# Mutating an antibody Fv against the REDY-like protein HapK

The target is the REDY-like protein HapK from Caulobacteraceae: MATLFLTYKLKPETAPEVFEAWIRDSDYPAMRGLRRVASYVNYKATGLLMGEGKPSADHIEVFDIPDLAGFVAEDMPGGVVQAIMGQFMGYVDNPEFIIAEAVV

The starting Fv, numbered sequentially along each chain: VH: QVQLVQSGGGLVQPGGSLRVSCAASGFPFGFFAMDWVRQAPGKGFEWVGRSTIQVQSFTTEYAASVRGRFTISRHTSEDLLYLELNTVKTEDTAVYFCARLFYFPIDDDDYTVAIDIWGQGTMVTVSS VL: DIQMTQSPSSVSASVGDRVIITCRASQGISSDLAWYQQKPGRAPRLLIYDASNLLSGVPSRFSGRGSGTEFTLTINSLQPEDFATYYCQQNYDSPWTFGGGTKVEIK

Predicted starting complex, target first:
């Protein structure tokens, strides 16, 4: 049982509303349509609970991917993920992809 | 800024060897498949080979004209793509371009792939 | 291997002219065709993918059409910066193959 987290900032030239429209219109349908993706939510960071300044990331993505090995072997090289990743890289800087599992 | 910056090349005798390098910047290097494409002087393009993505272990594919003589490899910590030309022939004389493959959506769940970014090219001259 | 044949091999034209370049595949390739522009001593630049889709940032005077075996690139009002060599390329089947190019020259 694996969870994939993404963190990143938007490029300076990326309009947040344009990126959010892309999430709704392209990213969500494509990624949620993959059989190995049980769920996906893109979180817009809106502030720090404590302290001054801005969060270190503009967005946090959470994917529930029960079959991570299958996702890596078959979905990541596939046209859906490749196309979404190519578009995504036009909007964001320094994305980090973190594999995690719940502490149960 | 997405860039592919090439280096290496030059003059080599038939039967010799040399390496052409391609430095990637501005994108996650291991996520994109990469091609080598060559252009003989005054001629069109010939696909040379491909390196797949990191999760596929950067497996390689070659054009028949170079298979067994050329080797594509990656140095992932430095974001470098290599083409090693071995046992070269005069017909290998060309400008060699590294190229990034990019997937474009074209309809619903349909996609195509093309080369969206090319390196500046590296001249390799095979002459006795 | 799929053979790609371009015509004409060259064309002399003036600024403002309409230029049409054709590309023929030796077998059906659906719409799996790209067009590239190359200026002397420079790397190619992608113009069109999937036969008719204009890459972002490419001027609207460029258009592509076709499917199956016959494809065209049209430059509707030639500009000074459009004098270059144009290549088609099929991505339908491995190995990817390119047309022989069409050089667009100043008349």
């Amino acid at each position: 049982m694996a969870t994939l987290f993404l963190t990143y900032k938007l490029k300076p030239e990326t309009a947040p509303e344009v990126f959010e429209a892309w999430i709704r219109d392209s990213d969500y349908p494509a990624m949620r349509g993959l059989r190995r993706v049980a769920s996906y939510v893109n979180y817009k960071a809106t502030g720090l609970l404590m302290g001054e300044g801005k969060p270190s990331a503009d967005h946090i993505e959470v994917f529930d991917i029960p079959d991570l090995a299958g996702f890596v072997a078959e979905d990541m090289p596939g046209g859906v993920v490749q196309a979404i990743m190519g578009q995504f890289m036009g909007y964001v800087d320094n994305p980090e992809f973190i594999i995690a599992e719940a502490v149960v | 800024q997405v860039q592919l910056v090439q280096s290496g090349g030059g003059l080599v005798q038939p039967g010799g060897s040399l390496r052409v390098s391609c430095a990637a910047s501005g994108f996650p290097f291991g996520f994109f498949a990469m091609d080598w494409v060559r252009q003989a002087p005054g001629k069109g393009f010939e696909w040379v080979g491909r390196s797949t993505i990191q999760v596929q272990s950067f497996t390689t594919e070659y054009a028949a004209s170079v298979r067994g003589r050329f080797t594509i490899s990656r140095h992932t910590s430095e974001d470098l793509l290599y083409l090693e030309l071995n046992t070269v022939k005069t017909e290998d004389t060309a400008v060699y371009f590294c190229a990034r493959l990019f997937y474009f959506p074209i309809d619903d769940d349909d996609y195509t792939v093309a080369i969206d970014i090319w390196g500046q090219g590296t001249m390799v001259t095979v002459s006795s | 291997d799929i053979q790609m044949t371009q015509s004409p091999s060259s064309v002399s034209a003036s600024v403002g002219d309409r230029v049409i370049i054709t590309c023929r595949a030796s077998q059906g390739i659906s719409s799996d065709l790209a067009w590239y522009q190359q200026k002397p001593g420079r790397a190619p630049r992608l113009l069109i993918y999937d036969a008719s889709n204009l890459l972002s940032g490419v001027p609207s005077r460029f258009s592509g059409r076709g499917s199956g075996t016959e494809f065209t690139l049209t430059i509707n009002s030639l500009q000074p910066e459009d004098f270059a060599t144009y290549y088609c390329q099929q991505n339908y089947d491995s190995p990817w193959t390119f047309g022989g190019g069409t050089k667009v020259e100043i008349k």

Every structure and outcome here is a computational prediction, not a laboratory measurement.

## Tyrosine at heavy 31, aspartate at 102, phenylalanine at 111

With tyrosine in place of heavy Phe31, aspartate in place of Phe102 and phenylalanine in place of Tyr111, the Fv is expected to bind far less tightly than the starting design, our first reference. In the reference, Phe31 of CDR-H1 lies against target Met76, Gln82 and Met85, while Phe102 and Tyr111 of CDR-H3 cover target Gly86 and Gly79, respectively. The variant cannot be placed reliably, and no single mutation can be blamed.

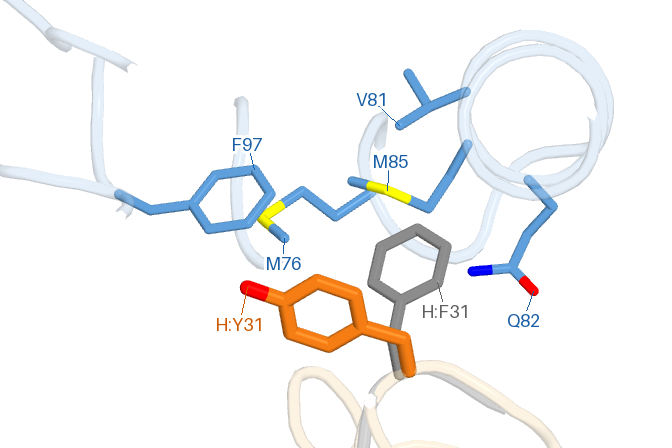
Tyrosine in place of heavy Phe31, overlaid on the reference pose near target Met76, Gln82 and Met85, with the old side chain gray, the new orange and target residues blue. These views use one predicted model apiece and draw its polar contacts as dashes; the discussion ignores those that don't recur across predictions.

## Leucine at heavy 31

The predicted effect of leucine in place of heavy Phe31 is strongly detrimental. This mutation alone leaves the binding pose uncertain. Leucine is still hydrophobic, so the methionine-rich patch probably needs the reach or flat face of the ring.

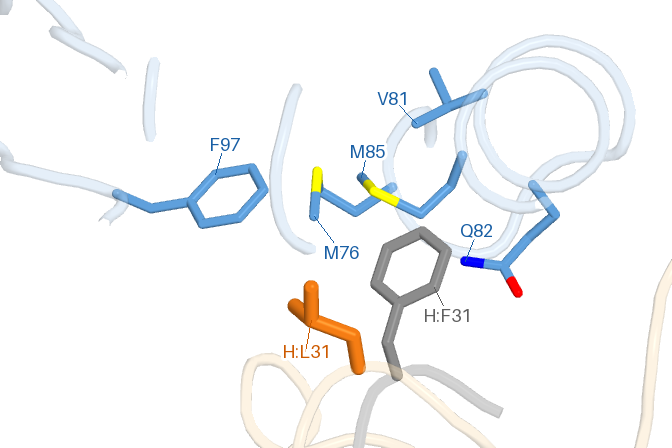
Leucine in place of heavy Phe31, with target Met76, Gln82 and Met85.

## Leucine at heavy 31, 53 and 55

With leucine in place of heavy Phe31, Ile53 and Val55, the variant likely ranks far below the reference. In CDR-H2, Ile53 normally meets target Pro77, and Val55 meets target Val72 and Met76. No dependable pose emerges. Since Leu31 already does this alone, we learn only that the other leucines do not rescue it.

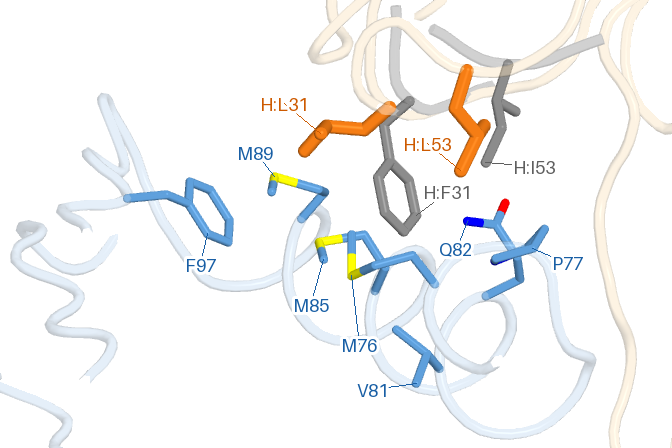
Leucine in place of heavy Phe31 and Ile53, with target Met76, Pro77 and Met85.

## Leucine at heavy 31, valine at 53, methionine at 103

Predicted binding deteriorates sharply with leucine in place of heavy Phe31, valine in place of Ile53 and methionine in place of Tyr103. The reference lays Tyr103 along a target helix, across Gly79, Gln82 and Ala83. The variant has no trustworthy placement, but Leu31 again masks whatever the other mutations do.

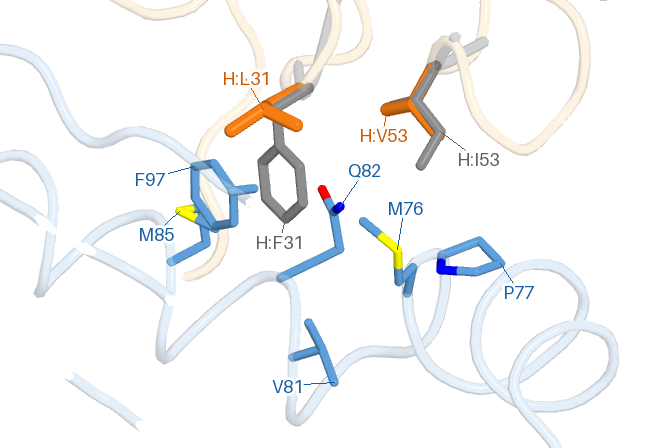
Leucine in place of heavy Phe31 and valine in place of Ile53, overlaid on the reference pose near target Met76, Pro77 and Met85.

## Glutamine at heavy 53

With glutamine in place of heavy Ile53, the Fv is expected to bind much less tightly, and its position becomes uncertain. Isoleucine offers a compact, nonpolar surface to the ring of target Pro77. A flexible side chain ending in a polar amide is probably a poor substitute.

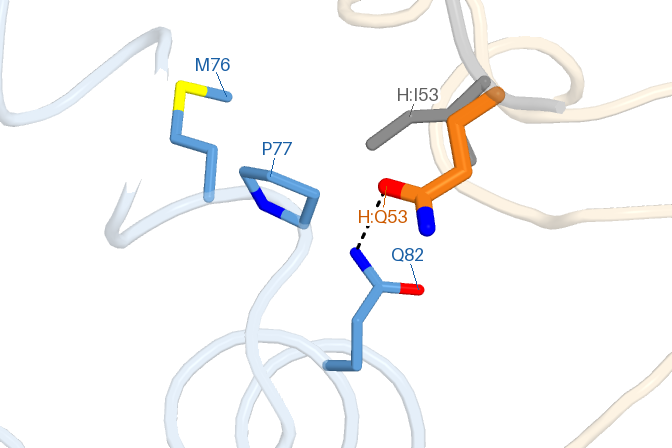
Glutamine in place of heavy Ile53, with target Met76, Pro77 and Gln82.

## Isoleucine at heavy 31, tyrosine at 32, glutamine at 111

The computed effect of isoleucine in place of heavy Phe31, tyrosine in place of Phe32 and glutamine in place of Tyr111 is very unfavorable. Phe32 normally rests on target Gly86 and Met89, but this variant finds no convincing pose. Losing the ring at 31 is a plausible cause, though it is not isolated here.

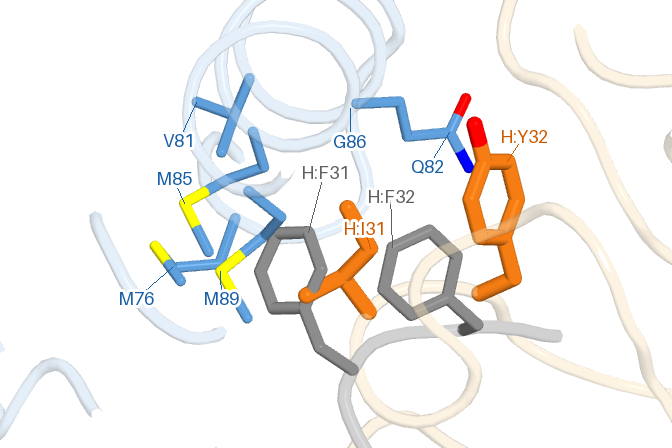
Isoleucine in place of heavy Phe31 and tyrosine in place of Phe32, with target Met76, Met85, Gly86 and Met89.

## Leucine at heavy 105

With leucine in place of heavy Pro105, the variant likely ranks far above the reference. Proline at this CDR-H3 position touches target Gln87, whereas leucine reaches target Val80 and Ala83. Covering that nonpolar helical surface appears to outweigh a lost contact between heavy Phe32 and target Met89. This variant becomes the reference.

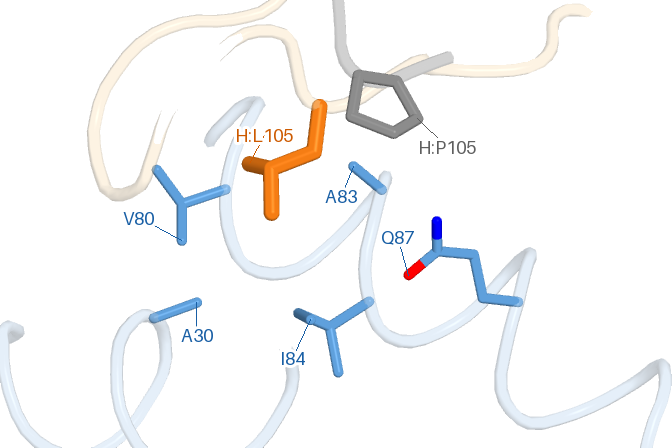
Leucine in place of heavy Pro105, with target Val80, Ala83 and Gln87.

## Aspartate at heavy 105

Modelled binding deteriorates greatly with aspartate in place of heavy Leu105. Aspartate gives up target Val80 and Ala83 and hydrogen-bonds to target Gln87. Heavy Tyr111 picks up the vacated residues, and heavy Phe32 regains target Met89. These gains evidently do not compensate, perhaps because a carboxylate is costly to desolvate beside a nonpolar patch. Leu105 stays.

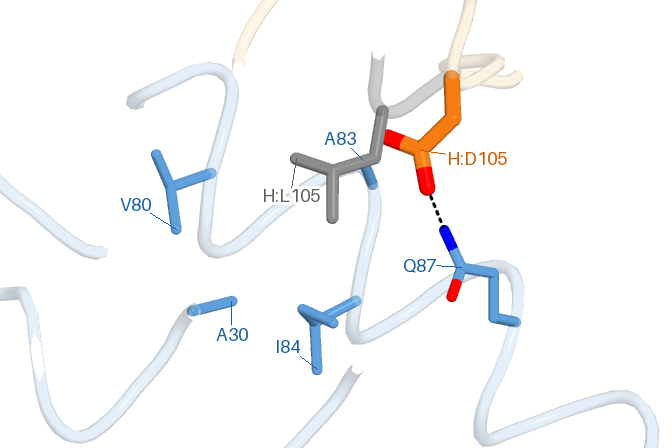
Aspartate in place of heavy Leu105, with target Val80, Ala83 and Gln87.

## Isoleucine at heavy 28, proline at 105, glycine at 111

With isoleucine in place of heavy Pro28, proline in place of Leu105 and glycine in place of Tyr111, the Fv is expected to bind far more weakly. Pro28 of CDR-H1 normally touches target Met89. The variant undoes the leucine gain, removes the ring over target Gly79 and has no reliable pose. The starting design could be placed with Pro105, so the reversion is probably not the whole story.

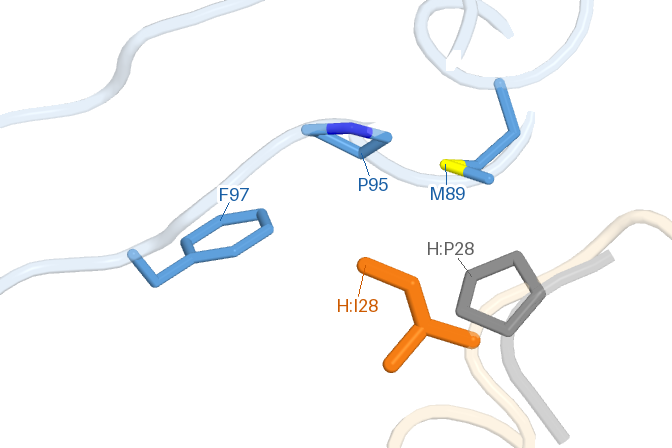
Isoleucine in place of heavy Pro28, with target Met89, Pro95 and Phe97.

## Threonine at heavy 102

The predicted effect of threonine in place of heavy Phe102 is detrimental. Phenylalanine lies over target Gly86, while threonine makes no lasting contact. Glycine leaves the helix backbone exposed, a surface that a broad ring can cover and threonine is probably too short to reach.

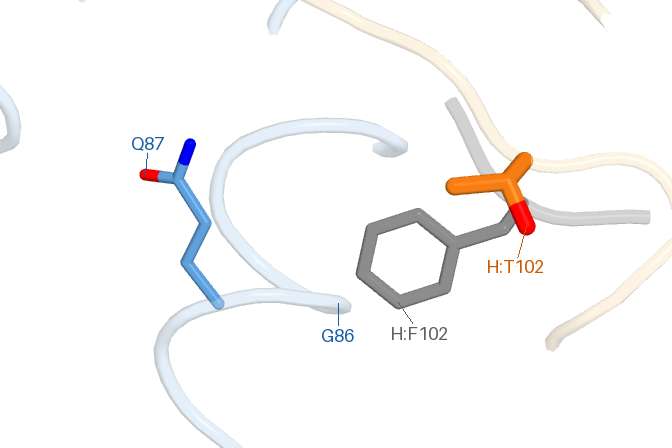
Threonine in place of heavy Phe102, with target Gly86 and Gln87.

## Isoleucine at heavy 55, histidine at 111 and 112

With isoleucine in place of heavy Val55 and histidine in place of both Tyr111 and Thr112, the variant likely ranks above the reference. Ile55 keeps target Val72 and Met76, His111 keeps target Gly79, and neither residue at 112 engages the target consistently. Isoleucine's extra carbon may give a snugger fit, but the unchanged partners neither explain the gain nor assign it. All three mutations carry forward into the new reference.

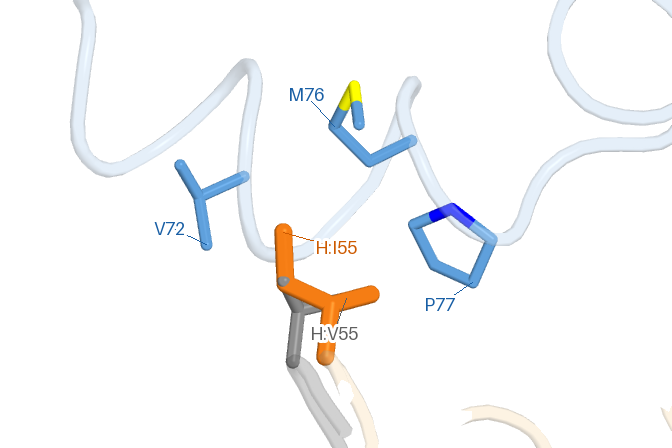
Isoleucine in place of heavy Val55, with target Val72, Met76 and Pro77.

## Methionine at heavy 28, serine at 102, tryptophan at 108

Predicted binding falls steeply with methionine in place of heavy Pro28, serine in place of Phe102 and tryptophan in place of Asp108. Met28 keeps target Met89 and adds Pro95. Trp108, in CDR-H3, keeps aspartate's contact with target Pro29 and adds Gly33. Ser102, however, loses target Gly86. That echoes the threonine result, although the other mutations may also cost something despite their added contacts.

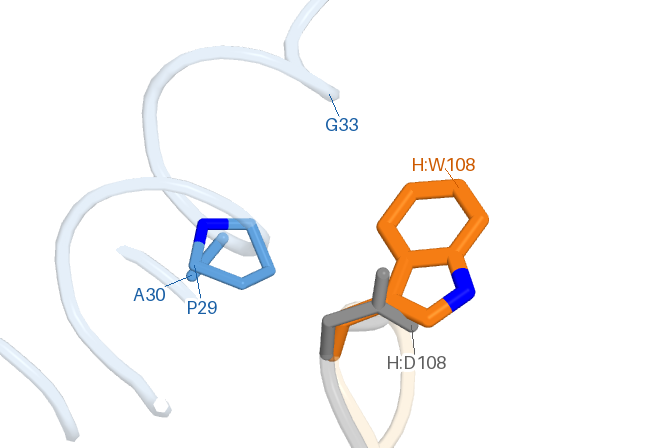
Tryptophan in place of heavy Asp108, with target Pro29, Ala30 and Gly33.

## Tryptophan at heavy 103, valine at 105, tyrosine at 108

With tryptophan in place of heavy Tyr103, valine in place of Leu105 and tyrosine in place of Asp108, the Fv is expected to bind much less tightly. In the current reference, Tyr103 also hydrogen-bonds to target Gln82, and Leu105 reaches target Ala30 as well as Val80 and Ala83. Tryptophan might crowd the helix, or valine fall short of its patch, but without a credible pose these remain guesses.

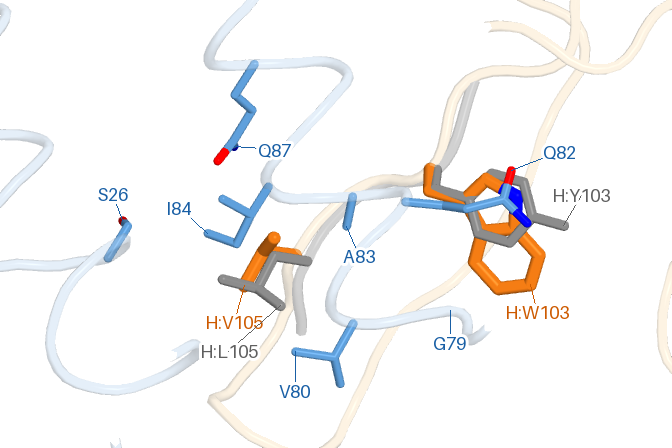
Tryptophan in place of heavy Tyr103 and valine in place of Leu105, overlaid on the reference pose near target Val80, Gln82 and Ala83.

## Histidine at heavy 32

The modelled effect of histidine in place of heavy Phe32 is strongly unfavorable. Phenylalanine spans target Gly86 and Met89 in the reference, and histidine holds on to neither. Its smaller, more polar ring seems ill suited to this surface.

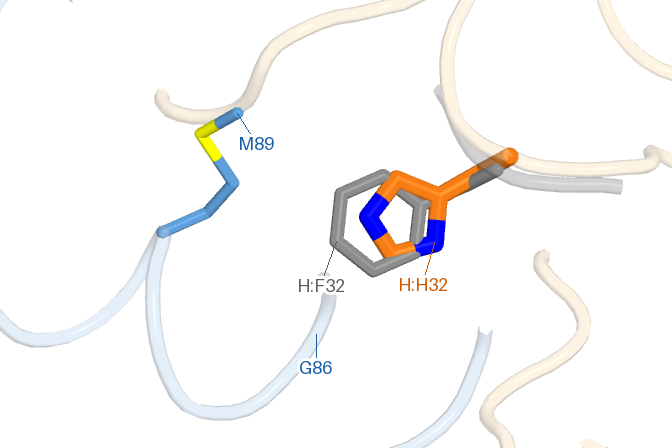
Histidine in place of heavy Phe32, with target Gly86 and Met89.

## Methionine at heavy 102

With methionine in place of heavy Phe102, the variant likely ranks far below the reference, and its pose is unresolved. Methionine is long and nonpolar, yet like threonine it cannot replace the ring. This suggests that target Gly86 calls for a flat, rigid partner.

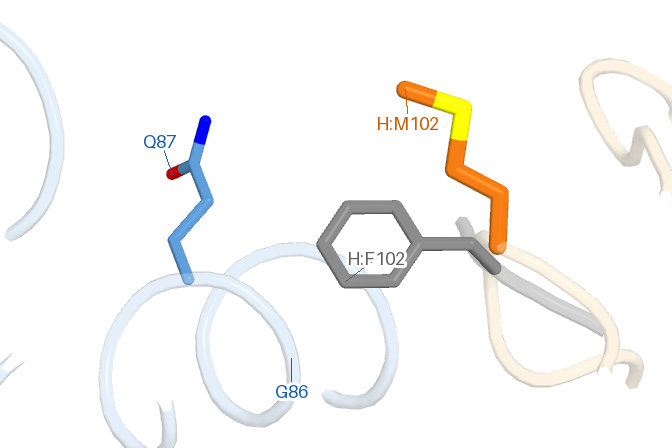
Methionine in place of heavy Phe102, overlaid on the reference pose near target Gly86 and Gln87.

## Tryptophan at heavy 32

Computed binding deteriorates markedly with tryptophan in place of heavy Phe32. The indole still touches target Gly86 but loses Met89, as does heavy Pro28. The larger ring may push CDR-H1 out of position. Taken with histidine, this points to a site sensitive to both size and polarity.

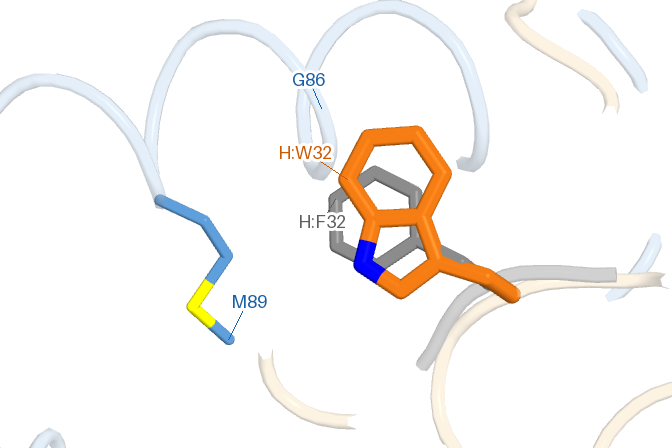
Tryptophan in place of heavy Phe32, with target Gly86 and Met89.

## The final design

The best design carries heavy Ile55, Leu105, His111 and His112, with the light chain unchanged: VH: QVQLVQSGGGLVQPGGSLRVSCAASGFPFGFFAMDWVRQAPGKGFEWVGRSTIQIQSFTTEYAASVRGRFTISRHTSEDLLYLELNTVKTEDTAVYFCARLFYFLIDDDDHHVAIDIWGQGTMVTVSS VL: DIQMTQSPSSVSASVGDRVIITCRASQGISSDLAWYQQKPGRAPRLLIYDASNLLSGVPSRFSGRGSGTEFTLTINSLQPEDFATYYCQQNYDSPWTFGGGTKVEIK

It is predicted to bind far better than the starting Fv, with moderate confidence in the modelled interface.

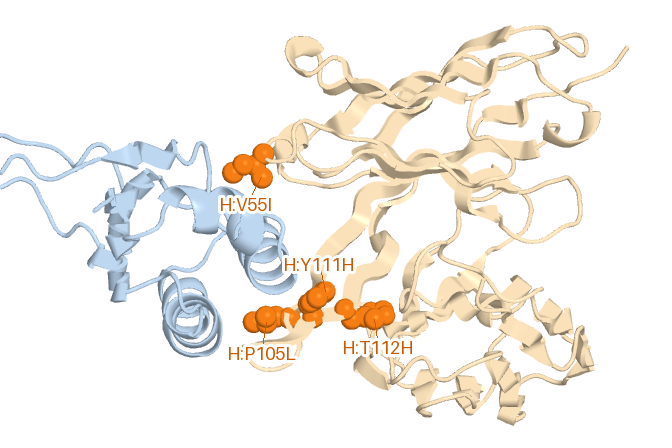
The final complex, with the target pale blue, the Fv pale orange and the mutated side chains as orange spheres.

## What HapK wants from a binder

The predictions favor close, largely nonpolar coverage of the target helix from Gly79 to Met89 and the adjoining loop, all supplied by the heavy chain.

They favor phenylalanine at heavy 31, which in the final model meets target Met85, Met89 and Phe97, and at heavy 32 and 102, both over target Gly86. Leucine at heavy 105, against target Ala30, Val80 and Ala83, gives the clearest gain. Branched nonpolar side chains suit CDR-H2, with Ile53 against target Pro77 and Gln82, and Ile55 against target Val72 and Met76.

Heavy Tyr103, hydrogen-bonded to target Gln82, and a ring at heavy 111 over target Gly79 look worth keeping, though neither position is tested alone. The same caution applies to heavy Pro28 and Asp108. Heavy Gln56 touches target Pro77 but is never varied.

The predictions disfavor polar replacements at heavy 32, 53, 102 and 105, aliphatic stand-ins for the rings at 31 and 102, and a bulkier ring at 32. An added contact or hydrogen bond is no sign of progress if the same variant gives up a well-fitted nonpolar one.